Side-chain replacements in a minibinder directed at the transcription factor Pcc1

The target was the transcription factor Pcc1 from Dimargaritaceae, or possibly one domain of it: MSDTTTTTSNLPHKLQLAVPFPDAKAATTAAEVLCVDREVSAHQIQTTFATEAHILQVTFAAANLRILRIATNSFFDMLTMVTRTMEAFSLDTTD

The starting design was a minibinder of 63 residues: SELSITLEIKLKAKDPEDLEMMKFLVNRFLFFLENADDDDDDDIEEIRRMLKEIQDFNHKISQ

Here is the predicted structure of the unmutated complex.
């Protein structure tokens, strides 16, 4: 008899990414760059950036799949750009 | 909607080529989900196939 109602929050579509960087400073810098519009409407999408050691954790929670897709597509574009920029400027061995 | 998902992807790609492939796979998967009919067994099987493809690729690039 139990009606298993799949009641979720208004943001039922979730995607979590874990992105490794060379060190914690790189991960933090990436988080700052990637978190351009973190303060968009929480009713439609919440994007959370957190660093754990050298790993950037990104969580998307979206109201619908189209919003999730657009957000993740944009994130991958930005991530690619950040990764190339960090490689271009990384790693002068002084000493 | 009945098609709610939770994905966890552990990227290990420092290679832009791998990031582009992951972007393509995830975008294709989410686009299919957006248009899928959750009452259609063929669509459900394709969803599972695409999810496995993403997970297998992520595992491969992680080691």
């Amino acid at each position: 008899m139990s009606d298993t109602t799949t009641t979720t929050s208004n943001l039922p579509h979730k995607l979590q990414l874990a992105v490794p960087f060379p060190d914690a400073k790189a991960a933090t810098t990436a988080a700052e760059v990637l978190c351009v519009d973190r303060e968009v409407s929480a009713h439609q999408i919440q994007t959370t950036f957190a660093t754990e050691a050298h790993i950037l954790q990104v969580t998307f929670a979206a109201a619908n799949l189209r919003i999730l897709r657009i957000a993740t597509n944009s994130f991958f574009d930005m991530l690619t750009m950040v990764t190339r920029t960090m490689e271009a400027f990384s790693l002068d061995t002084t000493d | 909607s009945e098609l709610s998902i939770t994905l966890e992807i552990k990227l290990k790609a420092k290679d832009p080529e791998d990031l582009e492939m992951m972007k393509f796979l995830v975008n294709r998967f989410l686009f299919f989900l957006e248009n899928a009919d959750d009452d259609d067994d063929d669509d459900i099987e394709e969803i599972r196939r695409m999810l496995k493809e993403i997970q297998d690729f992520n595992h491969k690039i992680s080691q």

The site combined a strand edge with a neighboring helix. Binder residues Ile5, Leu7 and Ile9 formed backbone hydrogen bonds with target Lys14, Gln16 and Ala18. The binder's first helix lay along the target's helical surface from Arg66 to Arg84, where hydrophobic residues such as Phe76 and Leu79 sat among charged ones. All structures and binding effects described here were predicted by computation, and none is an experimental finding. Each round altered the best design so far, termed the template.

Round 1 introduced T6D, I9L and P16V. Binder Thr6 had no stable contact, Ile9 rested against target Leu17, and Pro16 met target Arg84. The combination was predicted to favor binding and became the template. Leu9 added a backbone bond to target Gln16, Val16 reached target Thr80 as well as Arg84, and binder Leu19 gained target Thr83, while Asp6 only grazed target Lys14. Better strand pairing and helix packing may both have contributed.

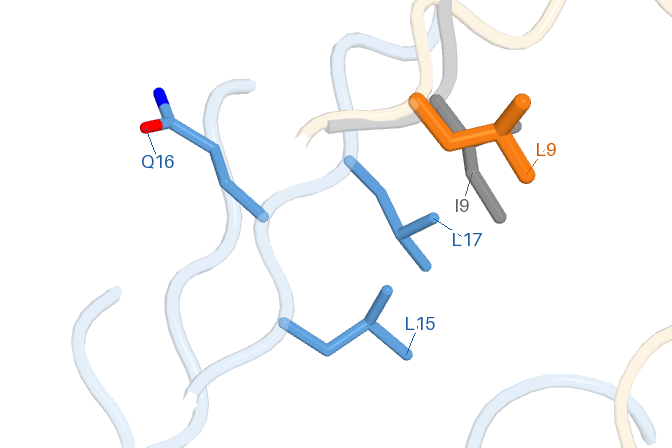
Replacement I9L, with the old side chain in gray, the new one in orange, and target Leu15, Gln16 and Leu17 in blue. Only one of the repeated predictions is pictured each time, with dashes for its possible hydrogen bonds; the text follows the consensus of the predictions, so the two can differ.

Round 2 combined E8A, K14P and E34D. Binder Glu8 and Lys14 brushed target Gln16 and Glu87, respectively, whereas Glu34 lay against target Arg66 and formed a salt bridge with Arg69. With these replacements, the binder was predicted to hold the target less firmly, and the template stood. Ala8 and Pro14 remained peripheral. Asp34 touched target Leu65 and bridged to Arg66 instead, perhaps because its shorter side chain could not span both arginines.

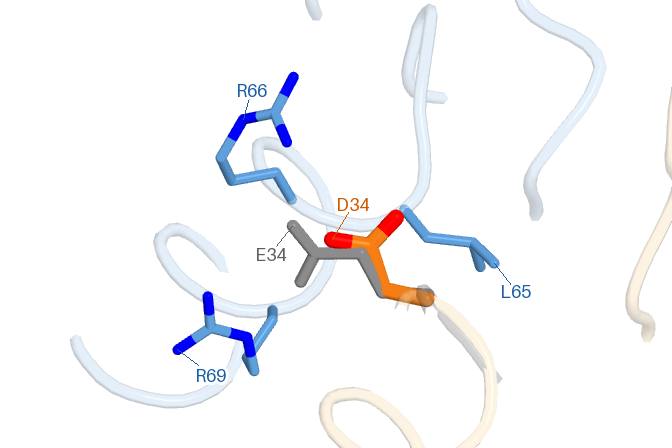
E34D beside target Leu65, Arg66 and Arg69.

Round 3 tested I5S, D6W and K14N. Binder Ile5 paired with the backbone of target Lys14, while the binder's Asp6 and Lys14 made only glancing contacts. Following these changes, the modelled binder bound far more weakly and was discarded. None of the new residues kept a stable contact, and the binder helix lost packing at target Thr80 and Arg69. Replacing a branched, strand-favoring residue with serine may have loosened the pairing.

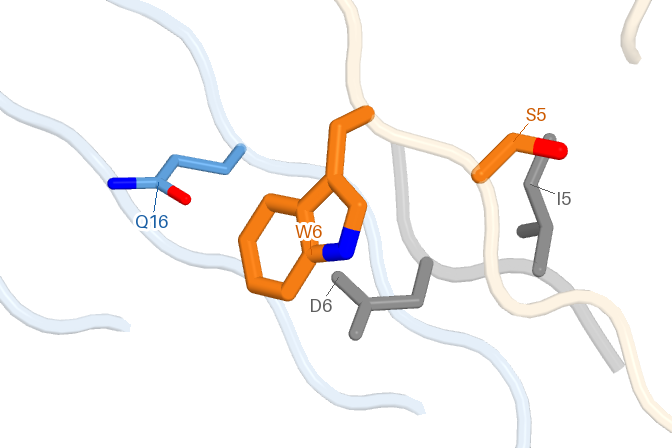
I5S and D6W near target Gln16, with the old binder overlaid on the new pose.

Round 4 made L11Y and F31W. Binder Leu11 had a backbone bond to target Ala18, and Phe31 leaned on target Arg69. The pair made the design bind worse in the prediction and was not kept. Trp31 still met target Arg69, but Tyr11 exchanged the backbone bond for contacts with target Val19, Pro20 and Leu79. Binder Leu7 now paired with target Ala18, suggesting that the strand had slipped to accommodate the ring.

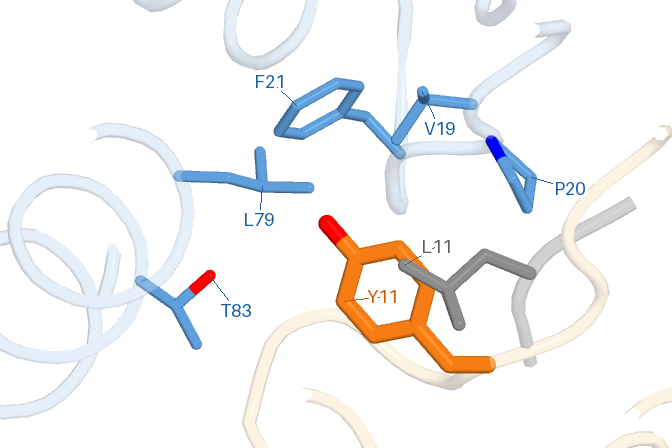
L11Y among target Val19, Pro20 and Leu79, with the old binder overlaid on the new pose.

Round 5 brought together L11I, K14G and L19I. Binder Leu11 paired with target Ala18, Lys14 grazed target Glu87, and Leu19 sat against target Leu79 and Thr83. For this set, predicted binding improved, and the variant became the template. Both isoleucines preserved the earlier contacts, Ile11 added target Val19, and binder Glu34 gained a salt bridge to target Arg66. Isoleucine may have fitted these surfaces more closely, or Gly14, which made little contact, may have eased the turn between strand and helix.

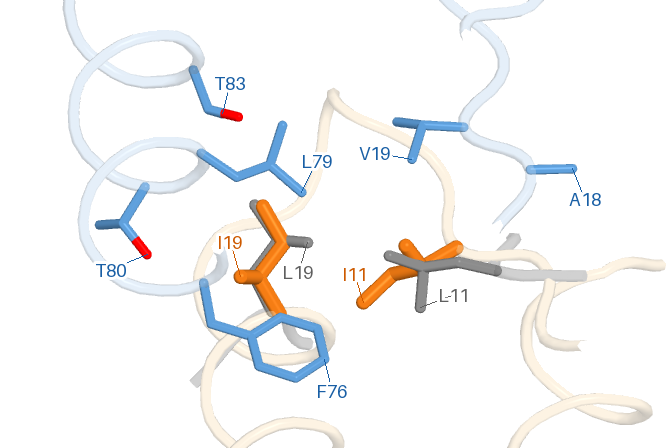
L19I and L11I with target Ala18, Val19, Leu79 and Thr83.

Round 6 examined K23T and F31Y. Binder Lys23 lay across target Asn73 and Phe76 and formed a salt bridge with Asp77, while Phe31 met target Arg69. The pair was computed to be highly unfavorable for binding and was dropped. Tyr31 retained its partner, but Thr23 kept only target Phe76, and binder Asn27 lost its hold on target Asn73. Threonine was probably too short to cover this patch.

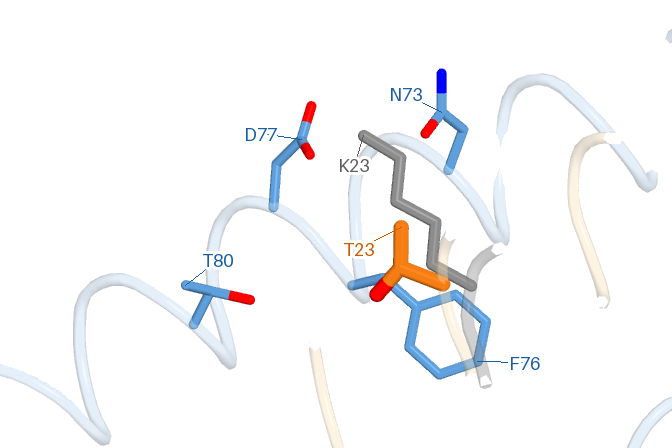
K23T facing target Asn73, Phe76 and Asp77.

Round 7 comprised S1T, K12R and E34D. Binder Ser1 skimmed target Pro12 and His13, Lys12 skimmed target Pro20, and Glu34 bridged target Arg66 and Arg69. With these replacements, the binder was expected to hold the target about as firmly, and the template was unchanged. Thr1 had no lasting contact, Arg12 stayed marginal, and Asp34 traded both salt bridges for contact with target Leu65. The contacts do not explain why that loss was tolerated.

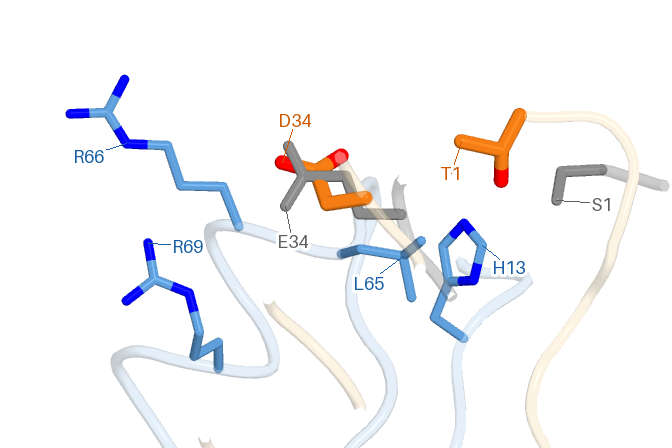
E34D and S1T with target His13, Leu65, Arg66 and Arg69.

Round 8 paired A13G with F31Y. Binder Ala13 touched target Phe21 and made backbone hydrogen bonds to Pro20 and Thr83, while Phe31 rested on target Arg69. Following the changes, the design was predicted to bind more weakly and was set aside. Tyr31 maintained its contact, whereas Gly13 had no steady partner. The flexibility of glycine may have released a loop anchored to both the target's strand and its helix.

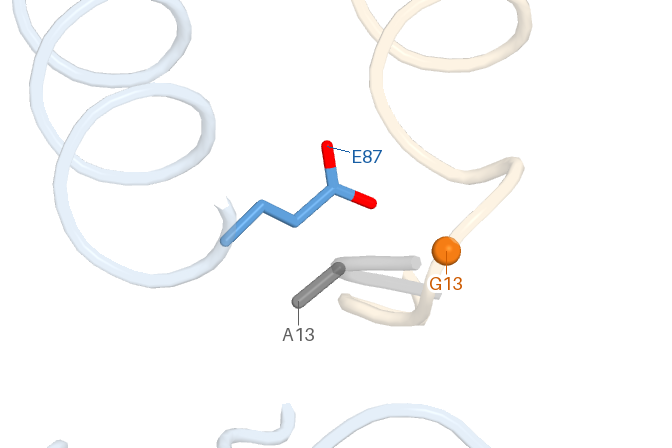
A13G near target Glu87, with the old binder overlaid on the new pose.

Round 9 introduced I5V and K23H. In this template, binder Ile5 only brushed target Lys14, and Lys23 engaged target Asn73, Phe76 and Asp77. The replacements made the modelled design bind better and were carried forward. Val5 paired with the backbone of target Lys14 and met Leu65, and binder Leu7, Lys10 and Ile11 also gained contacts. His23 gave up the salt bridge but kept the packing and formed a hydrogen bond to target Asn73. The smaller valine may have let the strand settle, while histidine offered a ring suited to a partly polar, partly aromatic patch.

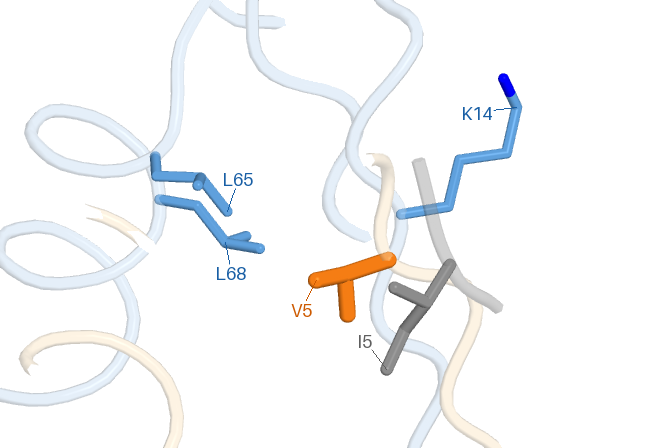
I5V beside target Lys14, Leu65 and Leu68.

Round 10 tested V5A, K10E and I19F. Binder Val5 touched target Leu65, Lys10 lay over target Ala18 and Pro20, and Ile19 met target Leu79 and Thr83. Here, predicted binding became much worse, so the template was retained. Ala5 kept only its backbone bond, and Glu10 scarcely reached target Ala18. Phe19 kept both partners, but binder Val26 lost target Phe76. Reduced packing along the strand and crowding beneath the helix were both plausible causes.

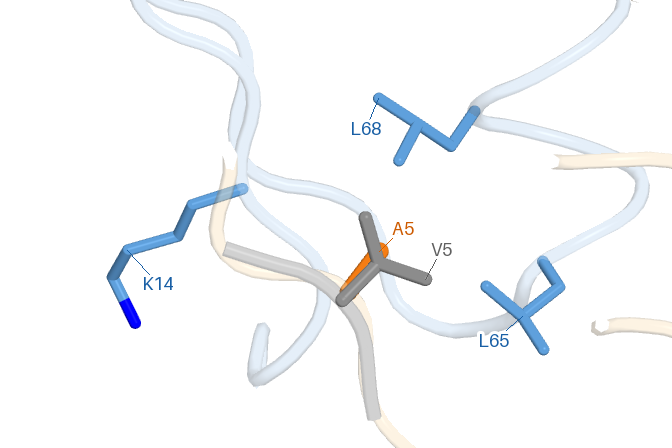
V5A beside target Lys14, Leu65 and Leu68.

Round 11 made I11K and E34Q. Binder Ile11 paired with target Ala18 and touched Phe76, while Glu34 bridged target Arg66 and Arg69. The pair was predicted to be strongly unfavorable for binding and was rejected. The variant could not be placed reliably on the target, so its contacts were unknown. Since the salt bridges had proved dispensable in round 7, a charge at the hydrophobic position 11 was the likelier cause.

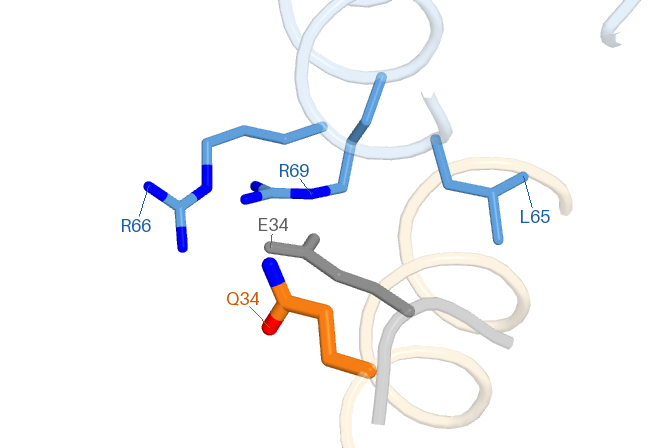
E34Q near target Leu65, Arg66 and Arg69, with the variant overlaid on the earlier design's pose.

Round 12 combined K12E, V16I and F31Q. Binder Lys12 grazed target Pro20, Val16 met target Thr83 and Arg84, and Phe31 leaned on target Arg69. With these changes, the modelled binder held the target about as firmly and did not displace the template. Glu12 settled against target Pro20, Ile16 kept both contacts, and Gln31 largely withdrew from target Arg69. Either these positions were tolerant or small gains and losses cancelled.

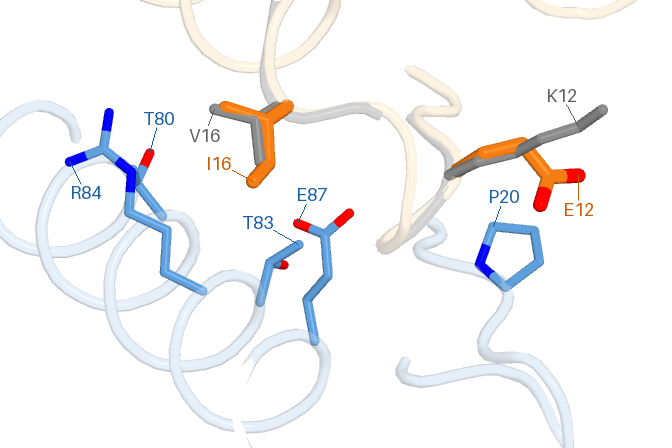
V16I and K12E with target Pro20, Thr83 and Arg84.

Round 13 examined K12M and I19Q. Binder Lys12 lay at the edge of target Pro20, and Ile19 rested on target Leu79 and Thr83. Following the replacements, the design was expected to bind far more weakly and was not retained. It adopted a different pose, with Met12 against target Phe21, Pro22, Thr83 and Glu87 and Gln19 disengaged. A polar amide probably could not replace the hydrophobic anchor at position 19.

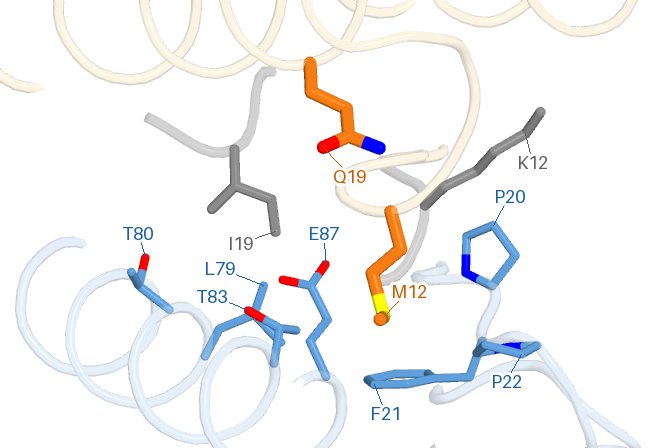
K12M and I19Q with target Phe21, Pro22, Leu79, Thr83 and Glu87.

Round 14 comprised L9V, K12P and V16P. Binder Leu9 touched target Leu15 and Leu17 and paired with Gln16 and Ala18; Lys12 brushed target Pro20, and Val16 met target Thr83 and Arg84. The set made the design bind much worse in the prediction, leaving the template in place. In an altered pose, Val9 kept the bond to target Ala18 and met Phe76, while neither proline made a stable contact. Two rigid residues around the binder's loop may have disturbed the alignment of strand and helix.

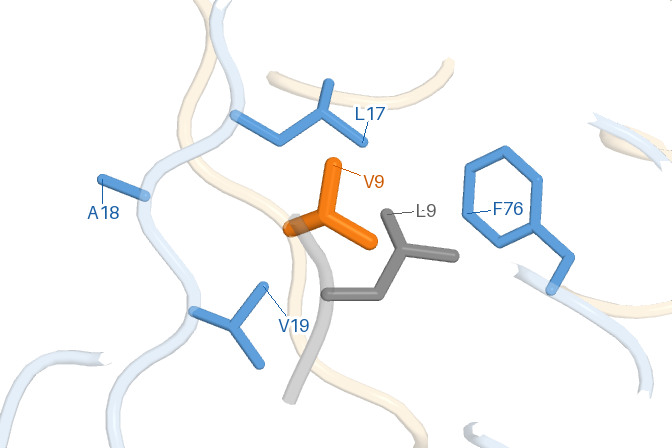
L9V near target Leu17, Ala18 and Phe76, with the old binder overlaid on the new pose.

Round 15 joined L9V and V16P to H23K. Binder Leu9 and Val16 had the contacts just described, and His23 engaged target Asn73 and Phe76. This combination was computed to be very unfavorable for binding and was discarded. Val9 lost target Leu15, and Lys23 exchanged target Asn73 for a salt bridge to Asp77. Pro16 kept its neighbors, but binder Glu20 lost a salt bridge to target Arg84 and approached the like-charged Asp77. Poorer strand packing and charge repulsion may have acted together.

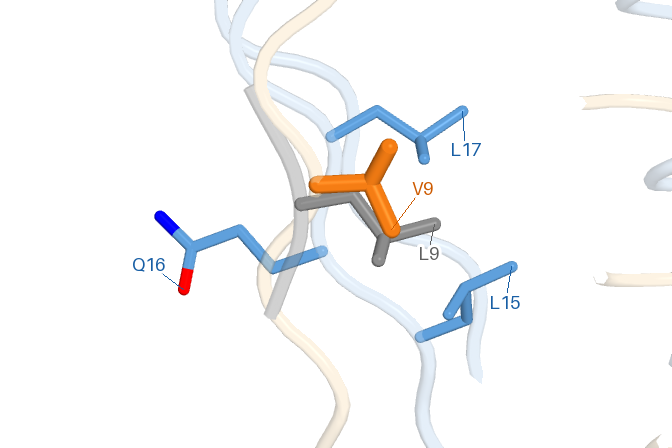
L9V against target Leu15, Gln16 and Leu17.

Round 16 tested D6H and K12L. Binder Asp6 and Lys12 only skimmed target Lys14 and Pro20, respectively. For this pair, predicted binding worsened, and the template stood. Leu12 rested on target Pro20 and His6 found no steady partner, while binder Leu9 lost target Leu15 and Lys10 lost target Ala18. Peripheral changes may thus have unsettled the middle of the strand.

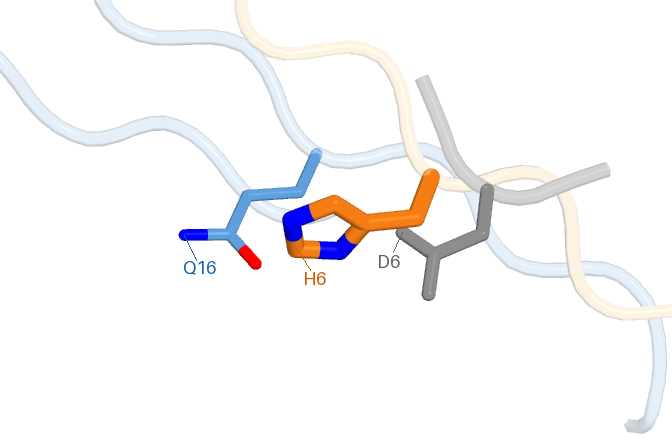
D6H near target Gln16, with the old binder overlaid on the new pose.

Round 17 introduced N27D and L33M. Binder Asn27 touched target Arg69 and formed a hydrogen bond with Asn73, while Leu33 met target Leu65. With these replacements, the binder was predicted to hold the target more firmly and became the template. Asp27 kept the hydrogen bond and formed a salt bridge to target Arg69, which binder Glu34 relinquished. Met33 stayed on target Leu65, and binder Val5 gained a backbone bond to target His13. A carboxylate of similar size to the amide probably suited this basic patch, although its effect was not separated from that of methionine.

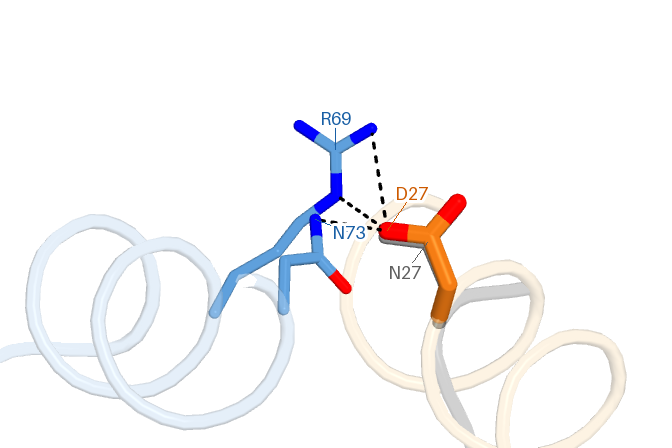
N27D with target Arg69 and Asn73.

Round 18 combined I11Y, K12R and E34T. Binder Ile11 engaged target Ala18 and Phe76, Lys12 grazed target Pro20, and Glu34 bridged to target Arg66. Following these changes, the modelled design bound far more weakly and was dropped. Tyr11 moved onto target Val19 and Pro20, while Arg12 and Thr34 made little or no contact. The pose shifted, with binder Val5 now paired to target Gln16. As in round 4, tyrosine at position 11 appeared to push the strand out of register.

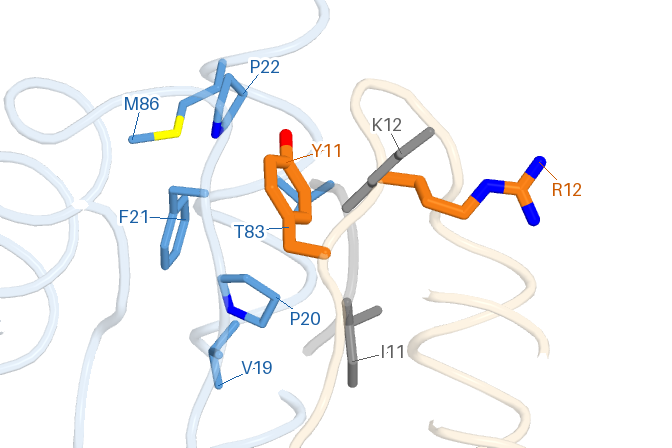
I11Y and K12R near target Val19, Pro20 and Phe21, with the old binder overlaid on the new pose.

The best design overall came from round 17 and was predicted to bind far better than the start, with a confidently modelled interface. It carried I5V, T6D, I9L, L11I, K14G, P16V, L19I, K23H, N27D and L33M, giving the sequence: SELSVDLELKIKAGDVEDIEMMHFLVDRFLFFMENADDDDDDDIEEIRRMLKEIQDFNHKISQ

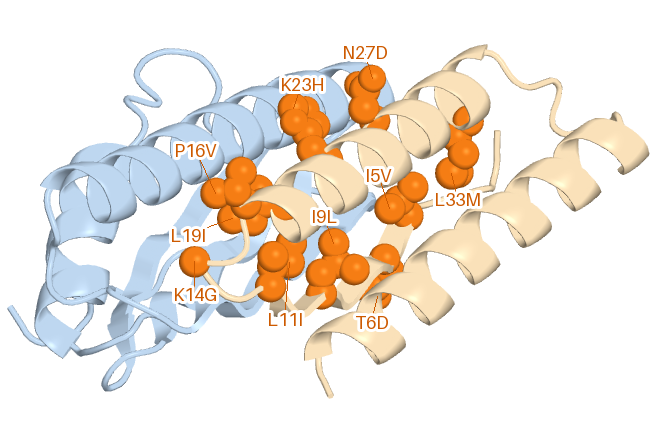
The whole final complex, with the target in pale blue, the binder in pale orange, and side chains that differ from the start as orange spheres.

Taken together, the predictions favored a binder strand paired in register with target Lys14, Gln16 and Ala18, bearing medium-sized aliphatic side chains at Val5, Leu7, Leu9 and Ile11 and followed by Ala13 to secure the loop. On the binder helix, they favored valine or isoleucine at position 16 and isoleucine at 19, covering target Leu79, Thr83 and Arg84, with the hydrophobic Met22, Val26, Leu30 and Met33 covering target Phe76, Leu68 and Leu65. The polar surface was best matched by binder His23 at target Asn73 and by the acidic Glu20, Asp27 and Glu34 opposite target Arg84, Arg69 and Arg66, although position 34 showed some tolerance.

Because replacements were always made in groups, individual liabilities remain inferences. The predictions disfavored designs with serine or alanine at binder position 5, valine at 9, tyrosine or lysine at 11, glycine at 13, proline at 16, an aromatic or polar residue at 19, or threonine at 23.